The binder covered a largely helical surface on a DNA-binding protein from an unclassified Candidatus Bathyarchaeota archaeon. There, a glutamate-rich stretch and a short loop lay beside a small hydrophobic patch edged with charged side chains.

Target sequence: MVPIANLCRRYLMEKSGRVREEVKWWVEVARKNLERAEASVERGDFEAAVFWSQQTVEFMLKALVLFKGMLPPKTHNLVELYGLVRDLVGDVAEELLSELTPYYSISRYPDIFPGVPVVHRNTALRFLKFSRELFRKACEVMGVEV

Starting antibody Fv: VH: EVQLVESGGGLVKPGGSLKLSCTASGFTFSRSYMSWVRQTPEKRLEWVAFISPDSRTIYYPDTVKGRFTISRDNAENTLYLQMSSLKSEDTAIYYCARRYKLSLDYWGLGTTLTVSS VL: DIQMTQSPSSLSASLGGRVTITCKASQDIIDVLAWYQHKPGKGPRLLIHYADELQPGIPSRFSGSGSGRDYSFSISNLEPEDVATYYCLQSYKGSSFGAGTKLELK

In silico complex, binder last:
Amino acid sequence: MVPIANLCRRYLMEKSGRVREEVKWWVEVARKNLERAEASVERGDFEAAVFWSQQTVEFMLKALVLFKGMLPPKTHNLVELYGLVRDLVGDVAEELLSELTPYYSISRYPDIFPGVPVVHRNTALRFLKFSRELFRKACEVMGVEV
Amino acid sequence: EVQLVESGGGLVKPGGSLKLSCTASGFTFSRSYMSWVRQTPEKRLEWVAFISPDSRTIYYPDTVKGRFTISRDNAENTLYLQMSSLKSEDTAIYYCARRYKLSLDYWGLGTTLTVSS
Amino acid sequence: DIQMTQSPSSLSASLGGRVTITCKASQDIIDVLAWYQHKPGKGPRLLIHYADELQPGIPSRFSGSGSGRDYSFSISNLEPEDVATYYCLQSYKGSSFGAGTKLELK
Repeated sequence: MVPIANLCRRYLMEKSGRVREEVKWWVEVARKNLERAEASVERGDFEAAVFWSQQTVEFMLKALVLFKGMLPPKTHNLVELYGLVRDLVGDVAEELLSELTPYYSISRYPDIFPGVPVVHRNTALRFLKFSRELFRKACEVMGVEV
Repeated sequence: EVQLVESGGGLVKPGGSLKLSCTASGFTFSRSYMSWVRQTPEKRLEWVAFISPDSRTIYYPDTVKGRFTISRDNAENTLYLQMSSLKSEDTAIYYCARRYKLSLDYWGLGTTLTVSS
Repeated sequence: DIQMTQSPSSLSASLGGRVTITCKASQDIIDVLAWYQHKPGKGPRLLIHYADELQPGIPSRFSGSGSGRDYSFSISNLEPEDVATYYCLQSYKGSSFGAGTKLELK
């Protein structure tokens, strides 16, 4: 006869294993997004670079939410996601998360008309470096190798 | 026009307490990140407190952590710094500053705290 | 904690000249660096943010550059109103100021 405590332990291990595999999936997609951001900077597509930087951060923050045992909310707001996992990642430049958030839906126009913000190289590089550092830190926190 | 006006400075004995205020106008205070920064007699600038618009993110350096409390009243457009267990090294000009794009883009004129026996 | 090392501590230069001030961070701050001018009796004035982006209304004789850990600030065509103390600030992780550079005219 298996004690109730042992049955509860086995159940929690099975749920933990499924959660860990889902966390790895979020991290793998975030890694691909980071690679796309890097490639976008190299080819001078700075709008795409900030889009993929935003997607990298969003996916890593959602992975951290899941790692913490919570259901990731369906949002693109990086400050809201950070608020749920601030105890895990510590001091992150929240204002950079706020500035990066709108780029989840960046629209690019081929012309130079006023009224559509152009993403400059330095802006794209800043967010790329920020997303890379957050990706590395989040992987370290979750114990996931990249 | 952005304005930040600090008040509440004065002379306090070591171990004492004092509360600083900063009244803001000319911008949407309730959506702004805010900081307190002090200038020591040696002319060094030191950050002493940070607060998010909704007060959910608050940071202090170790030199003041546990002794200083930043707060805000968004209805009154006012930022506060409650200081306790004051030490002589807390003697400084205290500035209220607005944060924008990870910079302190507007500062007040400052209010002076002197901690002396 | 990110430490900022600002050099030199003081400068003396002639009207119309050029000066350069440097700040080195203890770790990469991804260009989240600002330069301030401070005169006695006034609040500090933001000149440059994100390492090289000039604030509106600031004359183009002020400039910034750098990346990673190493940053520079320059004033060309020095004018009497440029007599002040200058500070760098990193705001990437917490906030840390350089020790300041006092600029005087010869």

Numbering runs sequentially along each chain. Binder residues are marked heavy or light, and all others belong to the target. Every structure and binding outcome was computed from a model, not measured.

In step 1, light Glu53Ser with light Tyr92Lys weakened predicted binding. Light Glu53 had formed a salt bridge with target Arg126, whereas serine made no lasting contact. Light Tyr92 had rested against Ala93, Leu96, Phe130 and Glu133 and hydrogen-bonded to the last. The new lysine gave up this packing for a salt bridge to Glu133, while light Lys93 lost its own, so the added charge probably gained little.

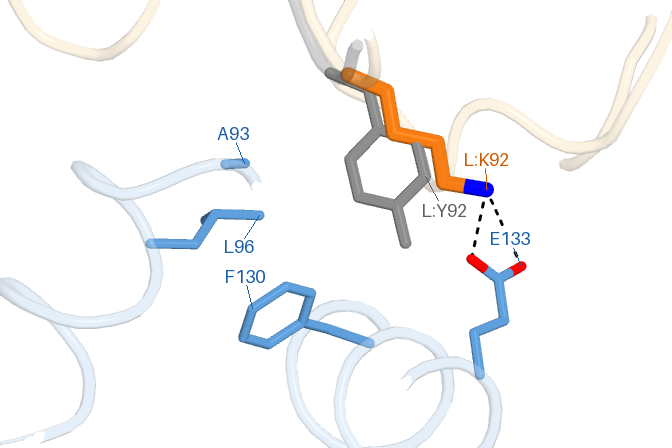
Light Tyr92Lys is shown with the old side chain gray, the new one orange, and target Ala93, Leu96, Phe130 and Glu133 blue. Each close-up shows one of several predicted models, with close polar atoms joined by dashes; the discussion ignores those that don't recur across predictions.

With heavy Arg99Val and heavy Lys101Tyr in step 2, the binder was predicted to be a far looser partner. Heavy Arg99 had lain against Glu95 in a salt bridge, while heavy Lys101 only grazed Glu99. No reliable bound arrangement emerged, but removing two positive charges beside these glutamates plausibly contributed.

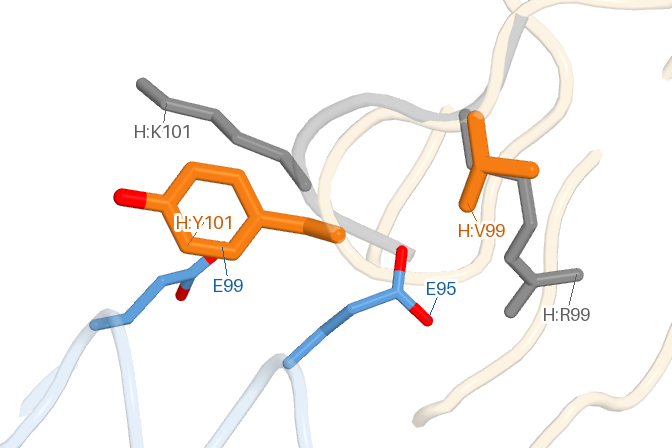
Heavy Arg99Val and Lys101Tyr are overlaid on the earlier pose near target Glu95 and Glu99.

Step 3, heavy Arg99Lys with heavy Leu102Ile, seemed to diminish modelled affinity sharply. Lysine still touched Glu95 but formed no salt bridge. Isoleucine gained a backbone hydrogen bond to Glu95 but lost leucine's packing on Leu96. The links from light Asp52 to Asn122 and light Glu53 to Arg126 also disappeared, suggesting that shape mattered even with charge and hydrophobicity preserved.

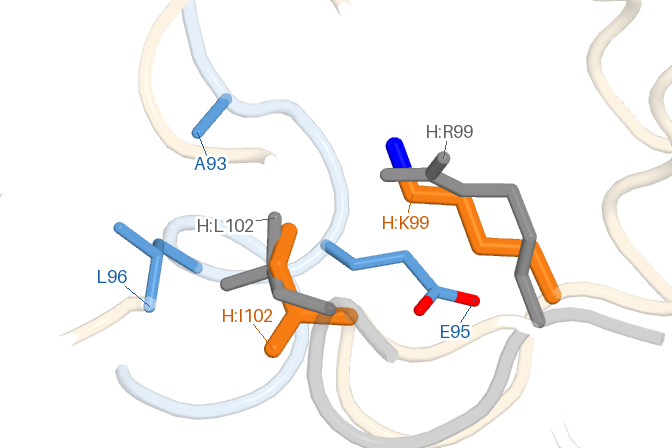
Heavy Arg99Lys and Leu102Ile appear with target Ala93, Glu95 and Leu96.

After heavy Leu102Pro and light Gly94Glu in step 4, computed binding was much weaker. Heavy Leu102 had sat against Glu95 and Leu96, while light Gly94 had no stable contact. The variant could not be placed reliably. Adding proline or removing glycine may have distorted the loops.

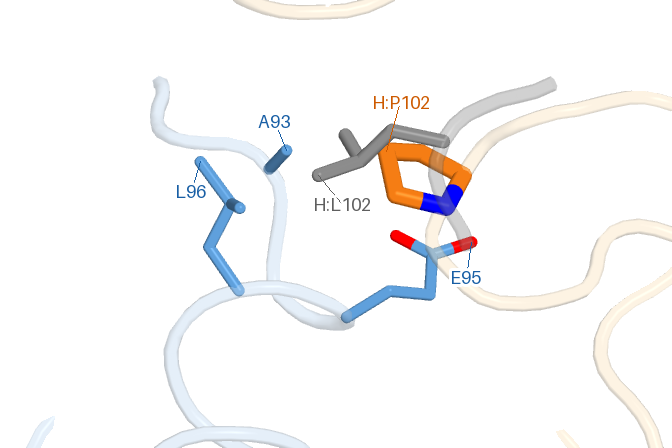
Heavy Leu102Pro appears with target Ala93, Glu95 and Leu96.

In step 5, heavy Tyr59Asn with light Ile30Tyr greatly weakened predicted binding. Heavy Tyr59 had hydrogen-bonded to Tyr82, and light Ile30 had nestled against Arg126, Lys129 and Phe130. The new contacts were uncertain, but asparagine may have been too short or tyrosine too bulky.

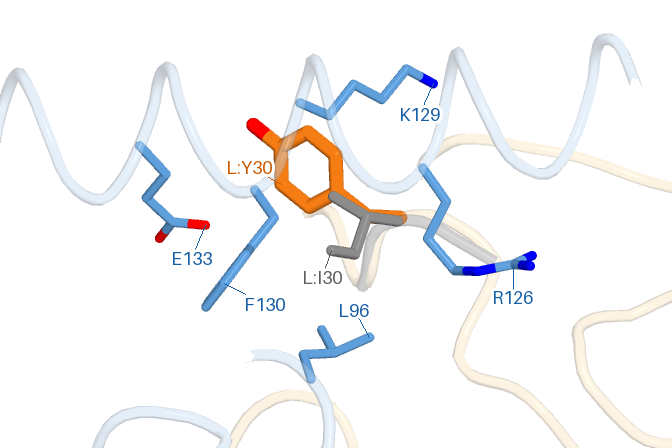
Light Ile30Tyr is overlaid on the earlier pose near target Arg126, Lys129 and Phe130.

Engineering in heavy Phe50Tyr and light Val32Trp at step 6 gave the target a much looser partner in the model. Heavy Phe50 had leaned on Glu95, and light Val32 had brushed Leu96 and Arg126. Both replacements were larger and might have crowded the interface, although no dependable structure confirmed this.

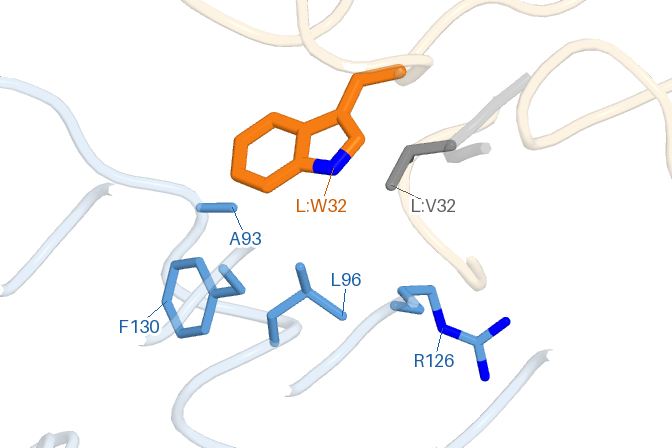
Light Val32Trp appears with target Ala93, Leu96, Arg126 and Phe130.

Step 7, heavy Arg31Asn with heavy Tyr100His, seemed to enhance predicted affinity. Neither residue at heavy position 31 held a steady contact, and histidine skimmed Glu95 just as tyrosine had. The contacts did not explain the gain. Both edits entered the baseline.

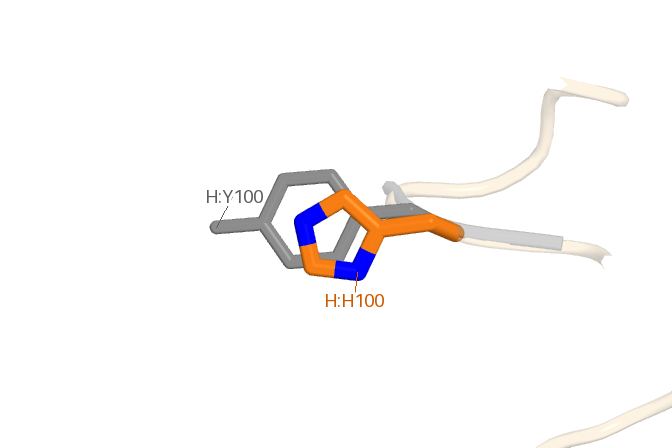
Heavy Tyr100His is shown, with no target residue near enough to draw.

Modelled binding after heavy Tyr33Asn and heavy Phe50Thr in step 8 was far weaker than the new baseline's. Heavy Tyr33 had hydrogen-bonded to Glu94 and covered both Glu94 and Glu95, while heavy Phe50 touched Glu95 only lightly in this baseline. The variant's placement was uncertain, but small polar groups probably could not fill the space left by two rings.

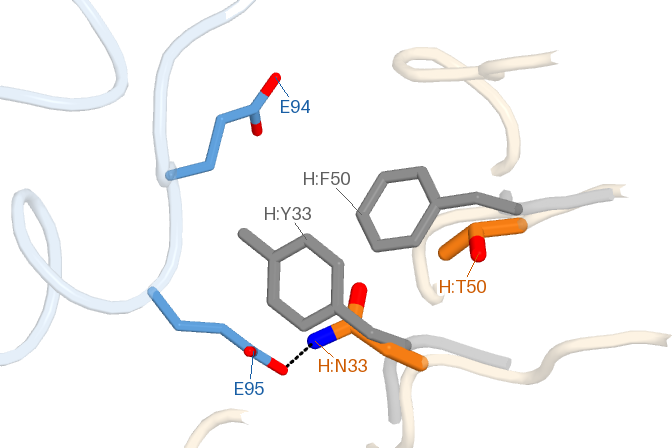
Heavy Tyr33Asn and Phe50Thr appear with target Glu94 and Glu95.

In step 9, heavy His100Asn with light Tyr50Arg severely weakened computed binding. Heavy His100 had scarcely reached Glu95, but light Tyr50 had hydrogen-bonded to Glu99 and lain against Glu99 and Arg126. No trustworthy complex resulted. Loss of the ring, or repulsion from Arg126, could have contributed.

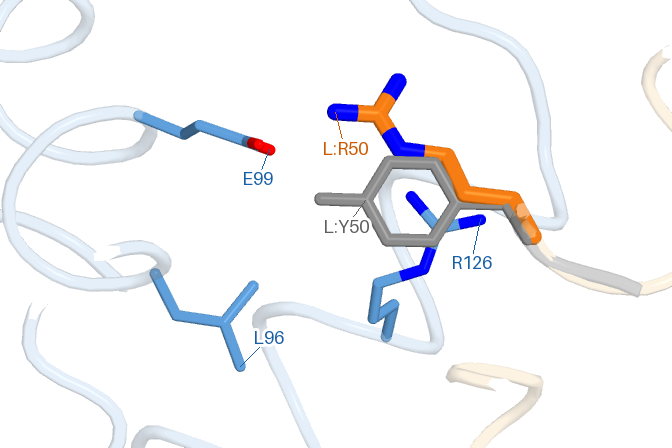
Light Tyr50Arg is overlaid on the earlier pose near target Leu96, Glu99 and Arg126.

Given heavy Tyr59Leu and light Tyr92Arg in step 10, the binder was expected to be a far looser partner. Heavy Tyr59 had contacted Asp91 and made a hydrogen bond to Tyr82 that leucine's side chain could not supply. The new geometry was unresolved, but arginine, like lysine earlier, may have been a poor substitute for light Tyr92 on the hydrophobic patch.

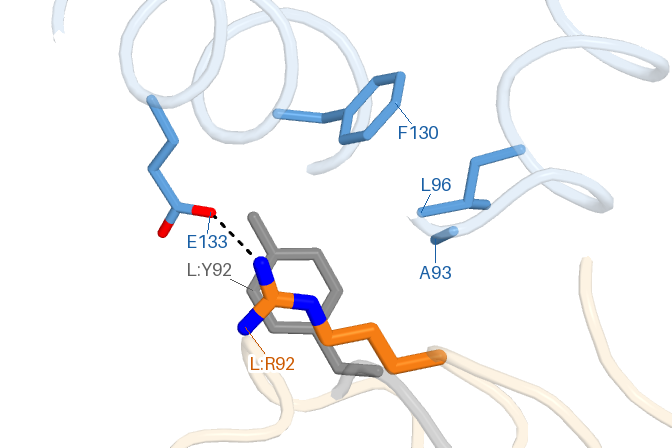
Light Tyr92Arg appears with target Ala93, Leu96, Phe130 and Glu133.

Step 11, light Val32Tyr with light Tyr50Asp, appeared to reduce modelled affinity steeply. Tyrosine added bulk where valine had just reached Leu96 and Arg126, and aspartate replaced Glu99's hydrogen-bond partner with a like charge. Without a credible bound structure, crowding and repulsion remained conjectures.

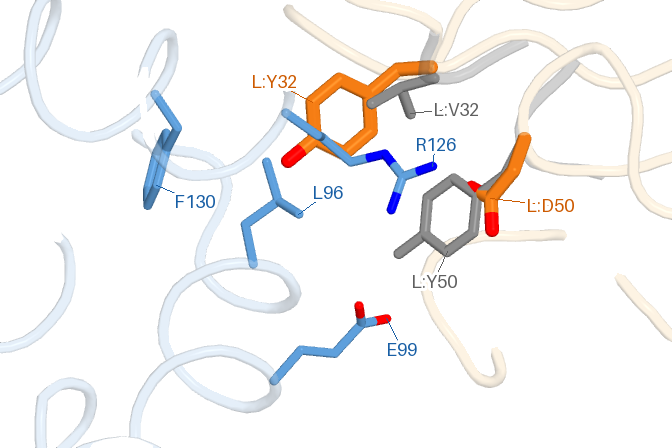
Light Val32Tyr and Tyr50Asp are overlaid on the earlier pose near target Leu96, Glu99, Arg126 and Phe130.

After heavy Leu104Phe and light Asp31Gly in step 12, predicted binding was stronger. Heavy position 104 made no persistent target contact before or after, and glycine lost aspartate's marginal contact with Arg126. The contacts offered no explanation, though either edit might have helped its loop settle. Both joined the baseline.

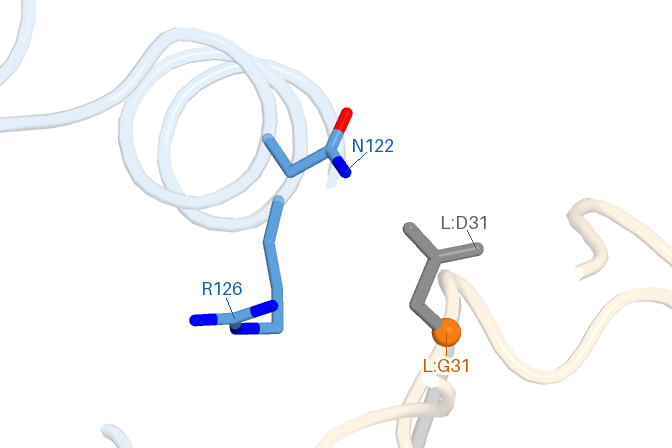
Light Asp31Gly appears with target Asn122 and Arg126.

In step 13, heavy Arg56Leu with heavy Leu102Asp greatly weakened predicted binding relative to that baseline. Heavy Arg56 had only grazed Arg86, whereas heavy Leu102 had fitted against Glu95 and Leu96. The model settled on no clear arrangement, but aspartate would probably suit neither that acidic neighbour nor the hydrophobic one.

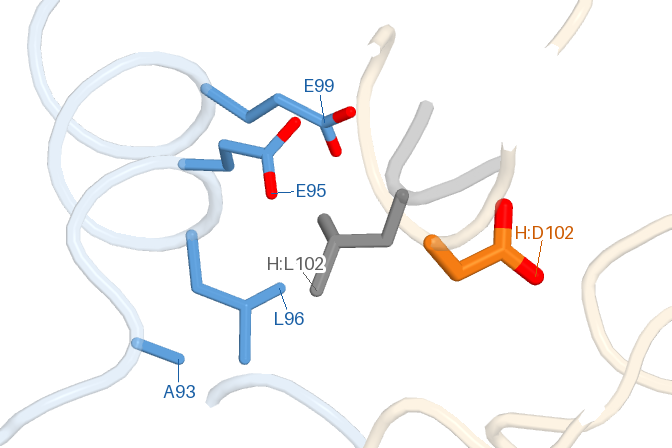
Heavy Leu102Asp is overlaid on the earlier pose near target Glu95, Leu96 and Glu99.

With heavy Leu102Tyr and light Val32Leu in step 14, the target was predicted to find the binder a much looser partner. The edits enlarged side chains that had respectively pressed on Glu95 and Leu96 and brushed Arg126. Their new contacts could not be established, but room there may have been limited.

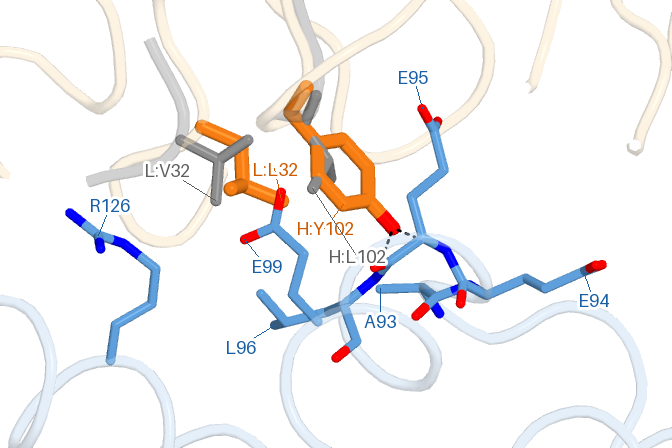
Heavy Leu102Tyr and light Val32Leu appear with target Glu95, Leu96, Glu99 and Arg126.

The best design was the baseline from step 12, carrying heavy Arg31Asn, heavy Tyr100His, heavy Leu104Phe and light Asp31Gly. It was predicted to bind better than the start, and its interface was modelled with moderate confidence.

Final sequence: VH: EVQLVESGGGLVKPGGSLKLSCTASGFTFSNSYMSWVRQTPEKRLEWVAFISPDSRTIYYPDTVKGRFTISRDNAENTLYLQMSSLKSEDTAIYYCARRHKLSFDYWGLGTTLTVSS VL: DIQMTQSPSSLSASLGGRVTITCKASQDIIGVLAWYQHKPGKGPRLLIHYADELQPGIPSRFSGSGSGRDYSFSISNLEPEDVATYYCLQSYKGSSFGAGTKLELK

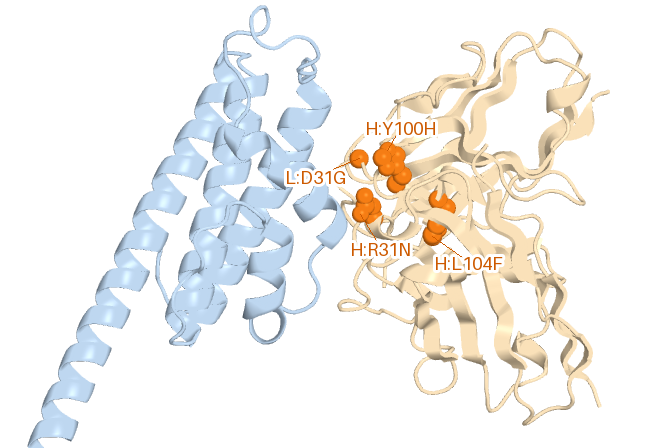
The final complex is shown with the target pale blue, the binder pale orange, and side chains differing from the start as orange spheres.

Overall, the predictions favored meeting target Glu94 and Glu95 with aromatic rings at heavy 33 and 50, a hydrogen-bonding threonine at heavy 57 and a salt-bridging arginine at heavy 99. They favored leucine at heavy 102 to reach Leu96, and tyrosine at heavy 59, which finally bonded to Arg86. Light Ile30 and light Tyr92 supplied nonpolar surface for the hydrophobic patch, while light Tyr50, light Asp52 and light Glu53 provided polar partners for Glu99, Asn122 and Arg126, respectively.

The predictions disfavored trading contacting tyrosines for smaller or charged residues, replacing heavy Arg99 or heavy Leu102, and enlarging light Val32. Because edits always came in pairs, no single effect was isolated. The modelled gains came from keeping the central contacts and varying positions that touched the target little or not at all.